Student: The target is a Streptomyces ribbon-helix-helix protein, CopG domain-containing: MTAEFHMKLDEGMLGYFREIADEMAGRFGISRAEAVARVSERYGGTEISPYPDLMCHELPEFWAYGLYYYPDDAGRLPTGDADAGVDLARLRIRPRPPEDSPVWTLRGDLRGGGEA

The starting nanobody, numbered sequentially along its chain, is: QVQLVESGGALVQPGGSLRLSCAASGFTVSSYWMRWYRQAPGKEREWVATISGRSGRTAYEDSVKGRFTISRDDARNTVYLQMNSLKPEDTAVYYCAKSSRADEFGDPSYSWGQGTQVTVSS

Computed backbone of the complex, before any changes:
Amino acid sequence: MTAEFHMKLDEGMLGYFREIADEMAGRFGISRAEAVARVSERYGGTEISPYPDLMCHELPEFWAYGLYYYPDDAGRLPTGDADAGVDLARLRIRPRPPEDSPVWTLRGDLRGGGEA
Amino acid sequence: QVQLVESGGALVQPGGSLRLSCAASGFTVSSYWMRWYRQAPGKEREWVATISGRSGRTAYEDSVKGRFTISRDDARNTVYLQMNSLKPEDTAVYYCAKSSRADEFGDPSYSWGQGTQVTVSS
């Protein structure tokens, strides 16, 4: 069985990272498979502390925005609501992980039931 | 120059109430996520409450839910922590923290105040 994420996670942190992936899927209209891949691309090999890690001091959407967008020229990102001056339409989206990357652990739903 | 100055810490009896203030300068509190942390002697600093940027959404550590309320007064550029039903285990130095995006990945960086002591004892 392939681990869902490429970090060693206890039950609490697994749940927290799943919340981040769910926020990404819901907010940015990407598949959960892509959200999970983006999380592992950023945090793979990173030591995550036992629940509650310092990450848990933020709401999951805080991390969702940083995993999907580059910050603007002033280093800003939305934090789950409108911050002064941040325009999502002007932010650059981080590249989708390469199709052959091992971070794609949920490959069974890559097409969402559409034609491939 | 970012500055955070906490005040309002005191000695209070169990069951009592206390209101902490965090006066901010060098930035606008409503443009950033603001937090309260606390640190008891011999322990690591622990998260207590968060208030988000402009919308002011809030979150709390489980042990303080229903007893503590984080709020802010944008006109005074000040964040508050209202603490009710205080218990001896709430004894700690309370710190205000500002979060901002530190790097190209958007990871947070925290700026801290000097803290204010809260002691809950009979």
């Amino acid at each position: 069985m392939t681990a869902e994420f490429h970090m060693k996670l206890d039950e609490g942190m697994l749940g927290y990272f799943r919340e981040i992936a769910d926020e990404m899927a819901g907010r940015f209209g990407i598949s959960r498979a892509e959200a999970v891949a983006r999380v592992s691309e950023r945090y793979g090999g990173t030591e995550i502390s036992p629940y509650p890690d310092l990450m848990c001091h933020e709401l999951p959407e805080f991390w969702a925005y940083g995993l999907y967008y580059y910050p603007d020229d002033a280093g800003r990102l939305p934090t789950g609501d409108a911050d002064a001056g941040v325009d999502l339409a002007r932010l650059r989206i981080r590249p989708r992980p390469p199709e052959d990357s091992p971070v794609w652990t949920l490959r069974g739903d890559l097409r969402g039931g559409g034609e491939a | 120059q970012v500055q955070l100055v906490e005040s309002g810490g005191a000695l209070v009896q169990p069951g009592g109430s206390l209101r902490l203030s965090c006066a901010a300068s060098g930035f606008t509190v409503s443009s950033y996520w603001m937090r309260w942390y606390r640190q008891a002697p011999g322990k690591e600093r622990e998260w207590v409450a968060t208030i988000s940027g402009r919308s002011g959404r809030t979150a709390y550590e489980d042990s303080v839910k229903g007893r503590f309320t984080i709020s802010r007064d944008d006109a005074r550029n000040t964040v508050y922590l209202q603490m009710n039903s205080l218990k001896p285990e709430d004894t700690a130095v309370y710190y205000c923290a500002k979060s901002s995006r530190a790097d190209e990945f958007g990871d947070p960086s925290y700026s801290w105040g000097q803290g204010t002591q809260v002691t809950v004892s009979s």

Tutor: Every structure and outcome here comes from a computer prediction rather than a laboratory measurement.

Student: What does R101Y do in the binder's CDR3 loop?

Tutor: It is predicted to impair binding. Neither version has a reliable placement on the target, so contacts cannot say why.

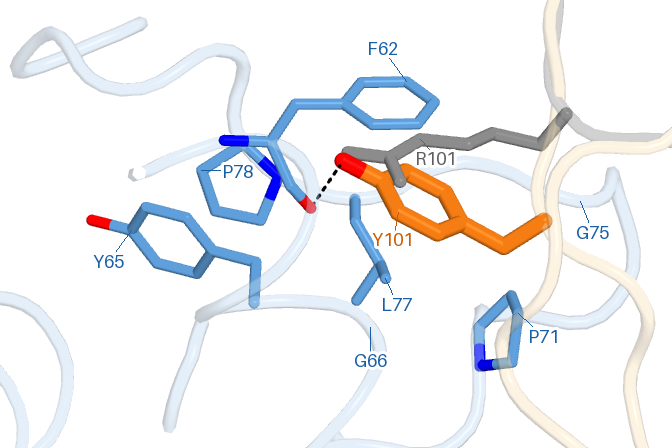
R101Y near target F62, Y65 and L77, with the old side chain gray, the new one orange and target residues blue. Dashes in these pictures mark polar contacts in a single prediction; the text goes by what most predictions agree on, which may be fewer bonds.

Student: And S55G, in CDR2?

Tutor: This too is predicted to impair binding, and the nanobody's position remains uncertain.

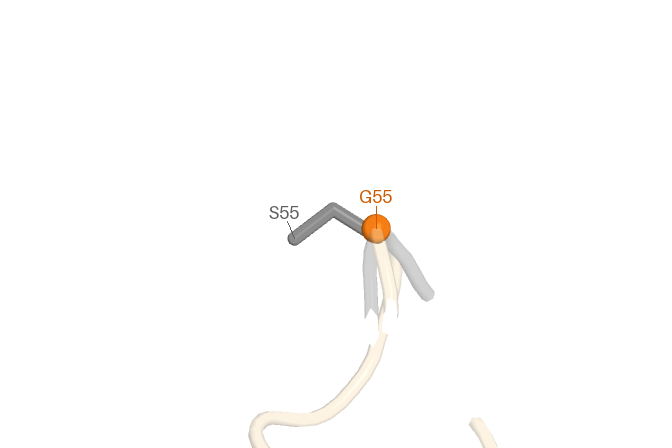
S55G, with the old binder laid onto the new pose and no target residue close enough to draw.

Student: What about G106V with P108F, both in CDR3?

Tutor: Together they are predicted to impair binding. There is still no trustworthy complex to interpret.

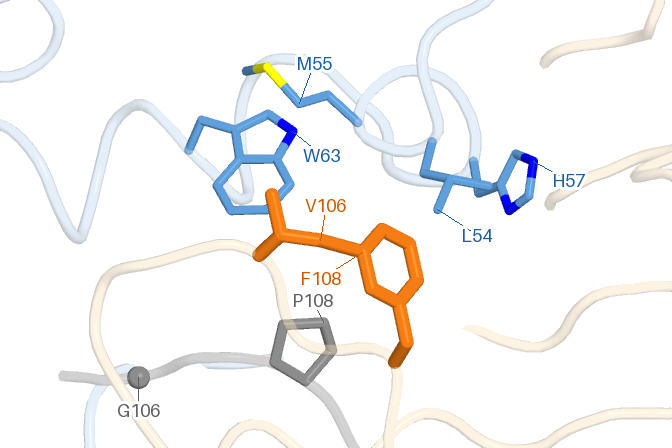
G106V and P108F near target L54, M55, H57 and W63, with the old binder laid onto the new pose.

Student: Suppose P108R is paired with S52G in CDR2?

Tutor: Predicted binding is again impaired, and the docking stays unresolved. The starting design remains the parent sequence.

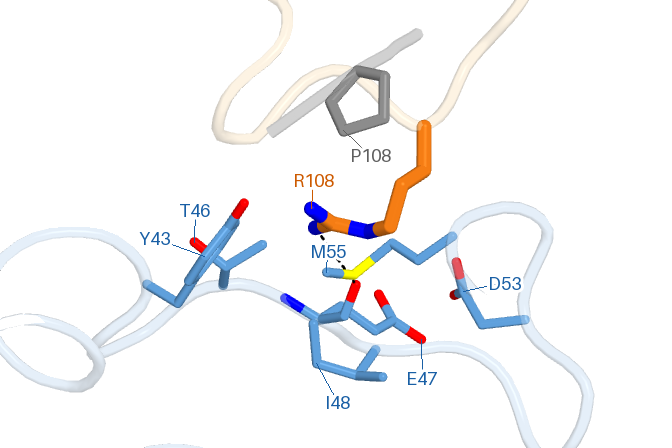
P108R near target Y43, E47 and D53, with the old binder laid onto the new pose.

Student: How does A102R in CDR3 fare?

Tutor: It is predicted to improve binding, and this mutant becomes the parent sequence. A credible pose appears, with the arginine lying against target F62 and L77 and hydrogen-bonding to the backbone of F62. Its own backbone pairs with that of target G75. Arginine's long hydrocarbon stem probably covers a nonpolar patch that alanine cannot reach.

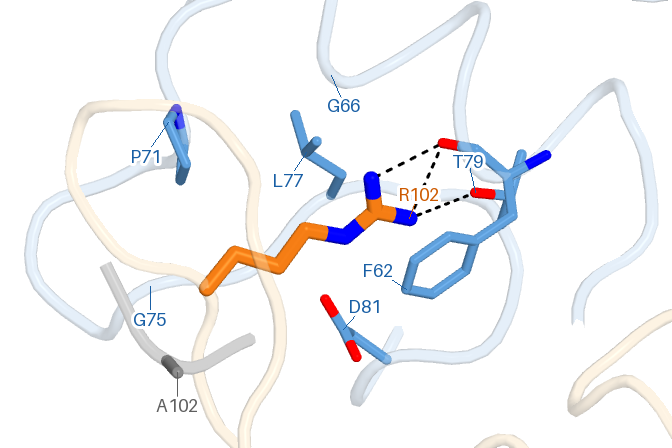
A102R near target F62, G75 and L77.

Student: What happens with W33Y in CDR1 plus S99T in CDR3?

Tutor: The pair is predicted to improve binding, and both join the parent sequence. Y33 keeps tryptophan's packing against target L59, F62, T79 and G80. It gives up contact with E58 and a hydrogen bond to the T79 backbone, but now hydrogen-bonds to E61. Binder T99, with its extra methyl group, meets target F62, where serine had no lasting contact. Either substitution, or both, could supply the gain.

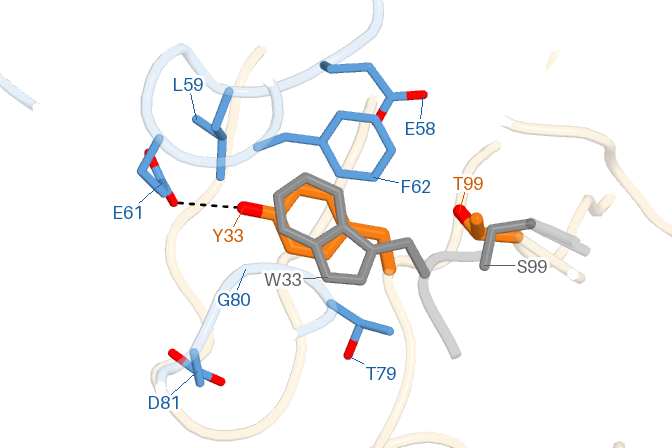
W33Y and S99T near target L59, E61, F62 and T79.

Student: What if R102A now restores the alanine?

Tutor: The reversal is predicted to impair binding. The contacts with target F62, L77 and G75 disappear, supporting the idea that this position needs reach.

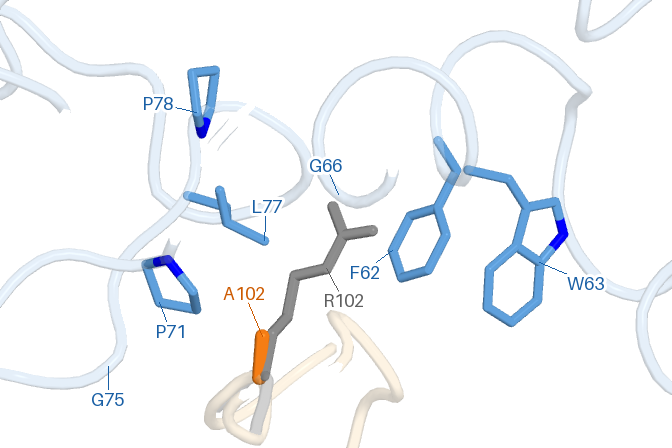
R102A near target F62, G75 and L77.

Student: And serine there, R102S?

Tutor: That is predicted to impair binding severely, and the nanobody no longer has a dependable pose. Short, polar serine seems poorly suited to covering target F62 and L77. R102 stays.

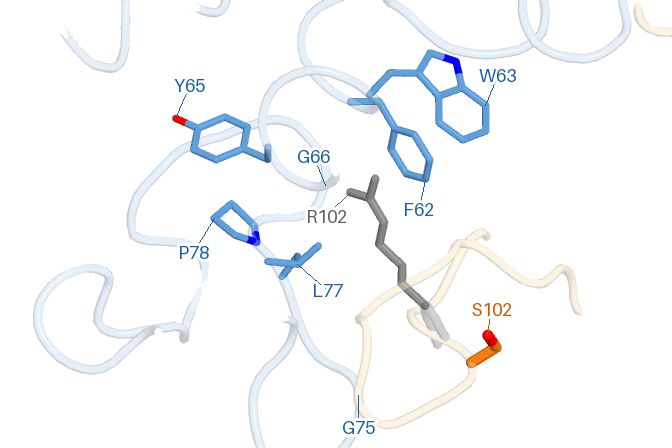
R102S laid onto the parent's pose, near target F62, G75 and L77.

Student: What does D103W do next door?

Tutor: It is predicted to impair binding greatly. Aspartate only grazes target P71, whereas tryptophan rests against F62, W63, G66, P71 and L77 and makes a backbone hydrogen bond with G75. However, the pose shifts: binder S55 loses its hydrogen bonds to target D81, and binder R102 loses its bond to the F62 backbone. Accommodating the large ring apparently costs more elsewhere than it gains locally.

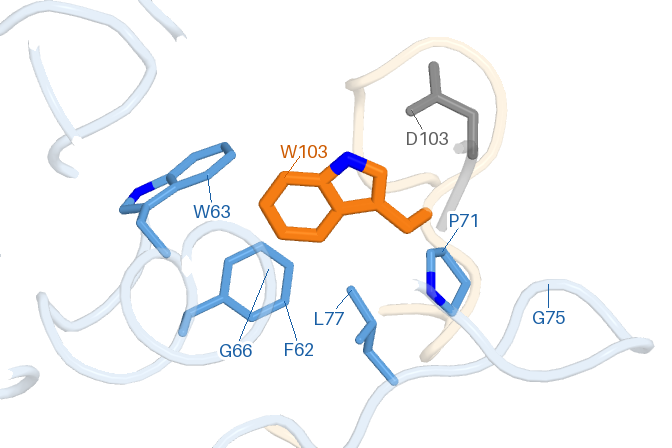
D103W among target F62, W63, P71 and L77.

Student: How about S52D in CDR2?

Tutor: This substitution is predicted to impair binding. Serine only brushes target L59, E61 and D81. Aspartate packs against L59 but puts a negative charge beside E61, and the hydrogen bonds from binder S55 to target D81 vanish. Repulsion is a likely cause.

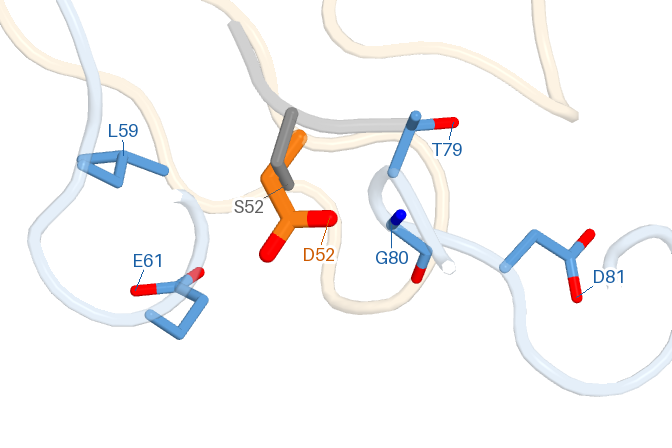
S52D near target L59, E61 and D81.

Student: And D107M in CDR3?

Tutor: Methionine is predicted to impair binding here. It trades aspartate's salt bridge with target R42 for packing against W63. Binder R102 also gains a hydrogen bond to the backbone of target P78, but these additions seem not to repay the lost charge pair.

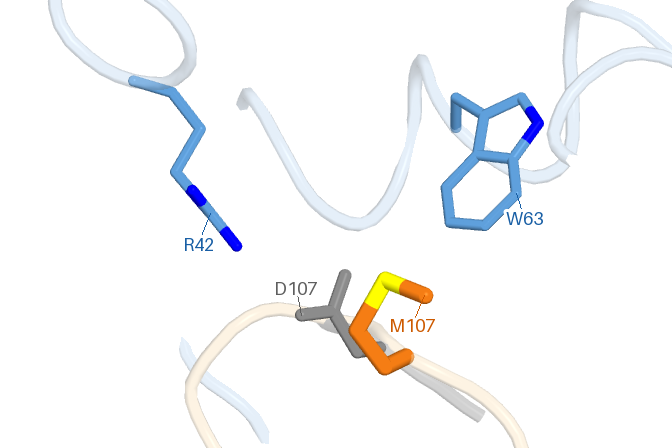
D107M near target R42 and W63.

Student: What comes of Y33L together with R54Y in CDR2?

Tutor: They are predicted to impair binding sharply. In the parent, Y33 lies against target L59 and F62 and hydrogen-bonds to E61, while binder R54 touches target D81 and bonds to it through its own backbone. The mutant cannot be placed reliably. Leucine lacks tyrosine's ring and hydroxyl, which may matter, but neither substitution can be blamed alone.

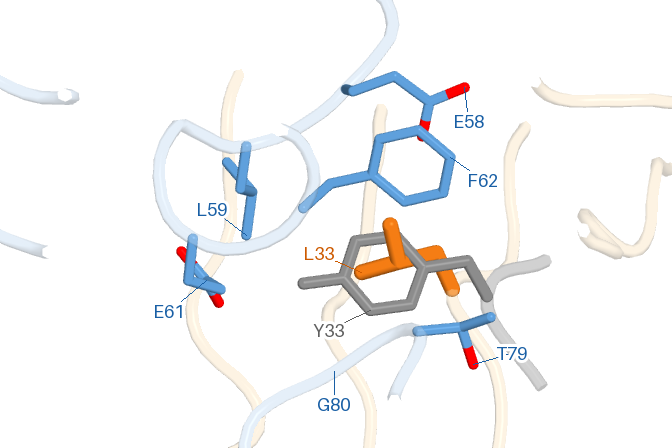
Y33L near target L59, E61, F62 and T79.

Student: What about S55H with R102I?

Tutor: Predicted binding is essentially unchanged, so the parent sequence stays. H55 replaces serine's hydrogen bonds to target D81 with packing. I102 loses the hydrogen bond to target F62, yet keeps the packing against F62 and L77 and the backbone pairing with G75. The backbone of binder F105 also gains a bond to target R42. This suggests that nonpolar bulk matters more than charge at 102, although the two substitutions could be offsetting each other.

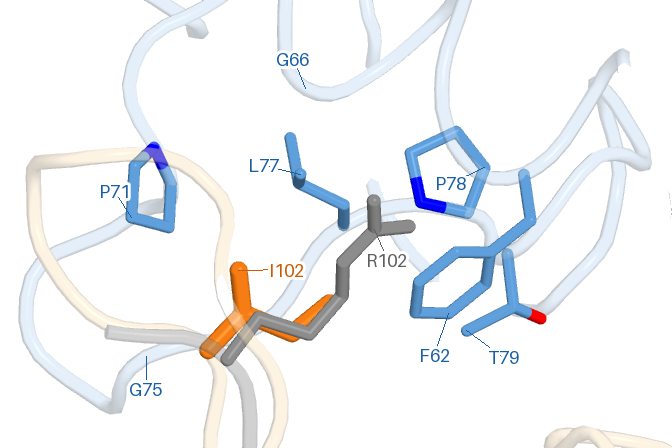
R102I near target F62, G75 and L77.

Student: What is the effect of R35Y in CDR1?

Tutor: It is predicted to improve binding and enters the parent sequence. Arginine forms a salt bridge with target E58, while tyrosine both hydrogen-bonds to that glutamate and packs against it. A neutral ring may fit more snugly and cost less to remove from water, so a salt bridge need not be the best option.

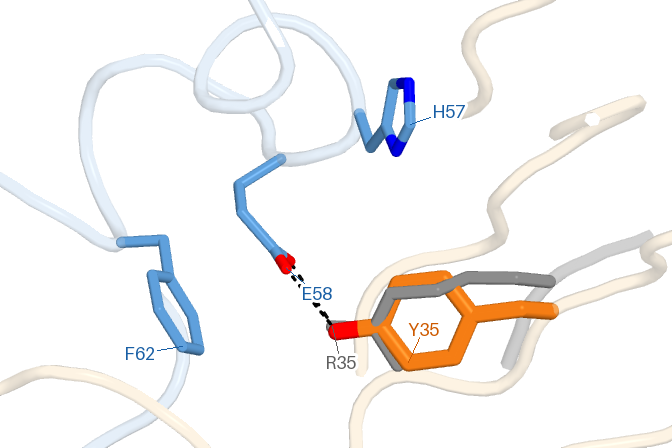
R35Y near target H57, E58 and F62.

Student: And Y33H on that background?

Tutor: Histidine is predicted to impair binding heavily. It still touches target L59, F62 and T79 and adds a hydrogen bond to the T79 backbone, but loses the packing against E58 and the bond to E61. Tryptophan also bonded to T79 rather than E61, so the reach of tyrosine's hydroxyl to E61 may be what sets it apart.

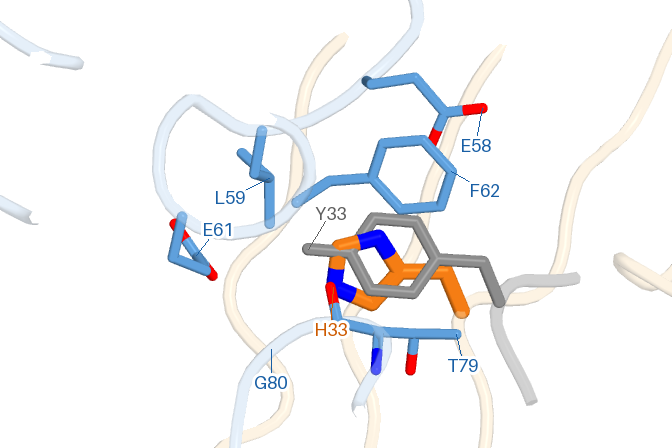
Y33H near target E58, E61, F62 and T79.

Student: How does Y35T turn out?

Tutor: It is predicted to impair binding by a wide margin, leaving no convincing pose. Threonine also has a hydroxyl, but is probably too short to reproduce tyrosine's hydrogen bond and packing with target E58.

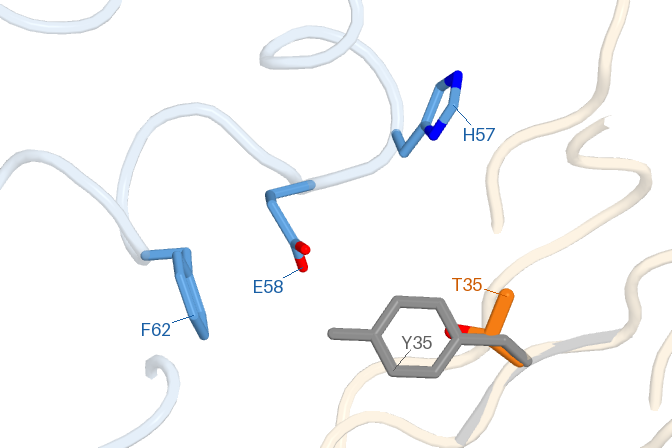
Y35T laid onto the parent's pose, near target H57, E58 and F62.

Student: Which design is best overall?

Tutor: The one carrying W33Y, R35Y, S99T and A102R. Its predicted binding is far better than the starting design's, though the modelled interface is only moderately certain. Its sequence is: QVQLVESGGALVQPGGSLRLSCAASGFTVSSYYMYWYRQAPGKEREWVATISGRSGRTAYEDSVKGRFTISRDDARNTVYLQMNSLKPEDTAVYYCAKTSRRDEFGDPSYSWGQGTQVTVSS

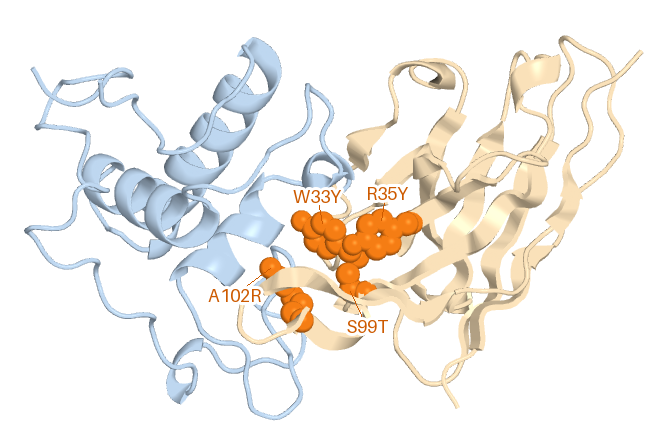
The final complex, with the target pale blue, the binder pale orange and the side chains that differ from the start as orange spheres.

Student: So what does this target want from a binder?

Tutor: The predictions favor tyrosines at binder positions 33 and 35, combining packing with hydrogen bonds to target E61 and E58, respectively. They also favor covering target F62, which binder Y33, T99, R102 and P108 all touch. Position 102 appears to need enough hydrocarbon to reach target F62 and L77, from arginine or perhaps isoleucine. Aspartate suits 107, opposite target R42, and serine at 52 fares better than aspartate.

They argue against small residues at 35 or 102, histidine at 33, a negative charge at 52 beside target E61, and a bulky tryptophan at 103, whose new contacts come with a shifted pose and lost hydrogen bonds.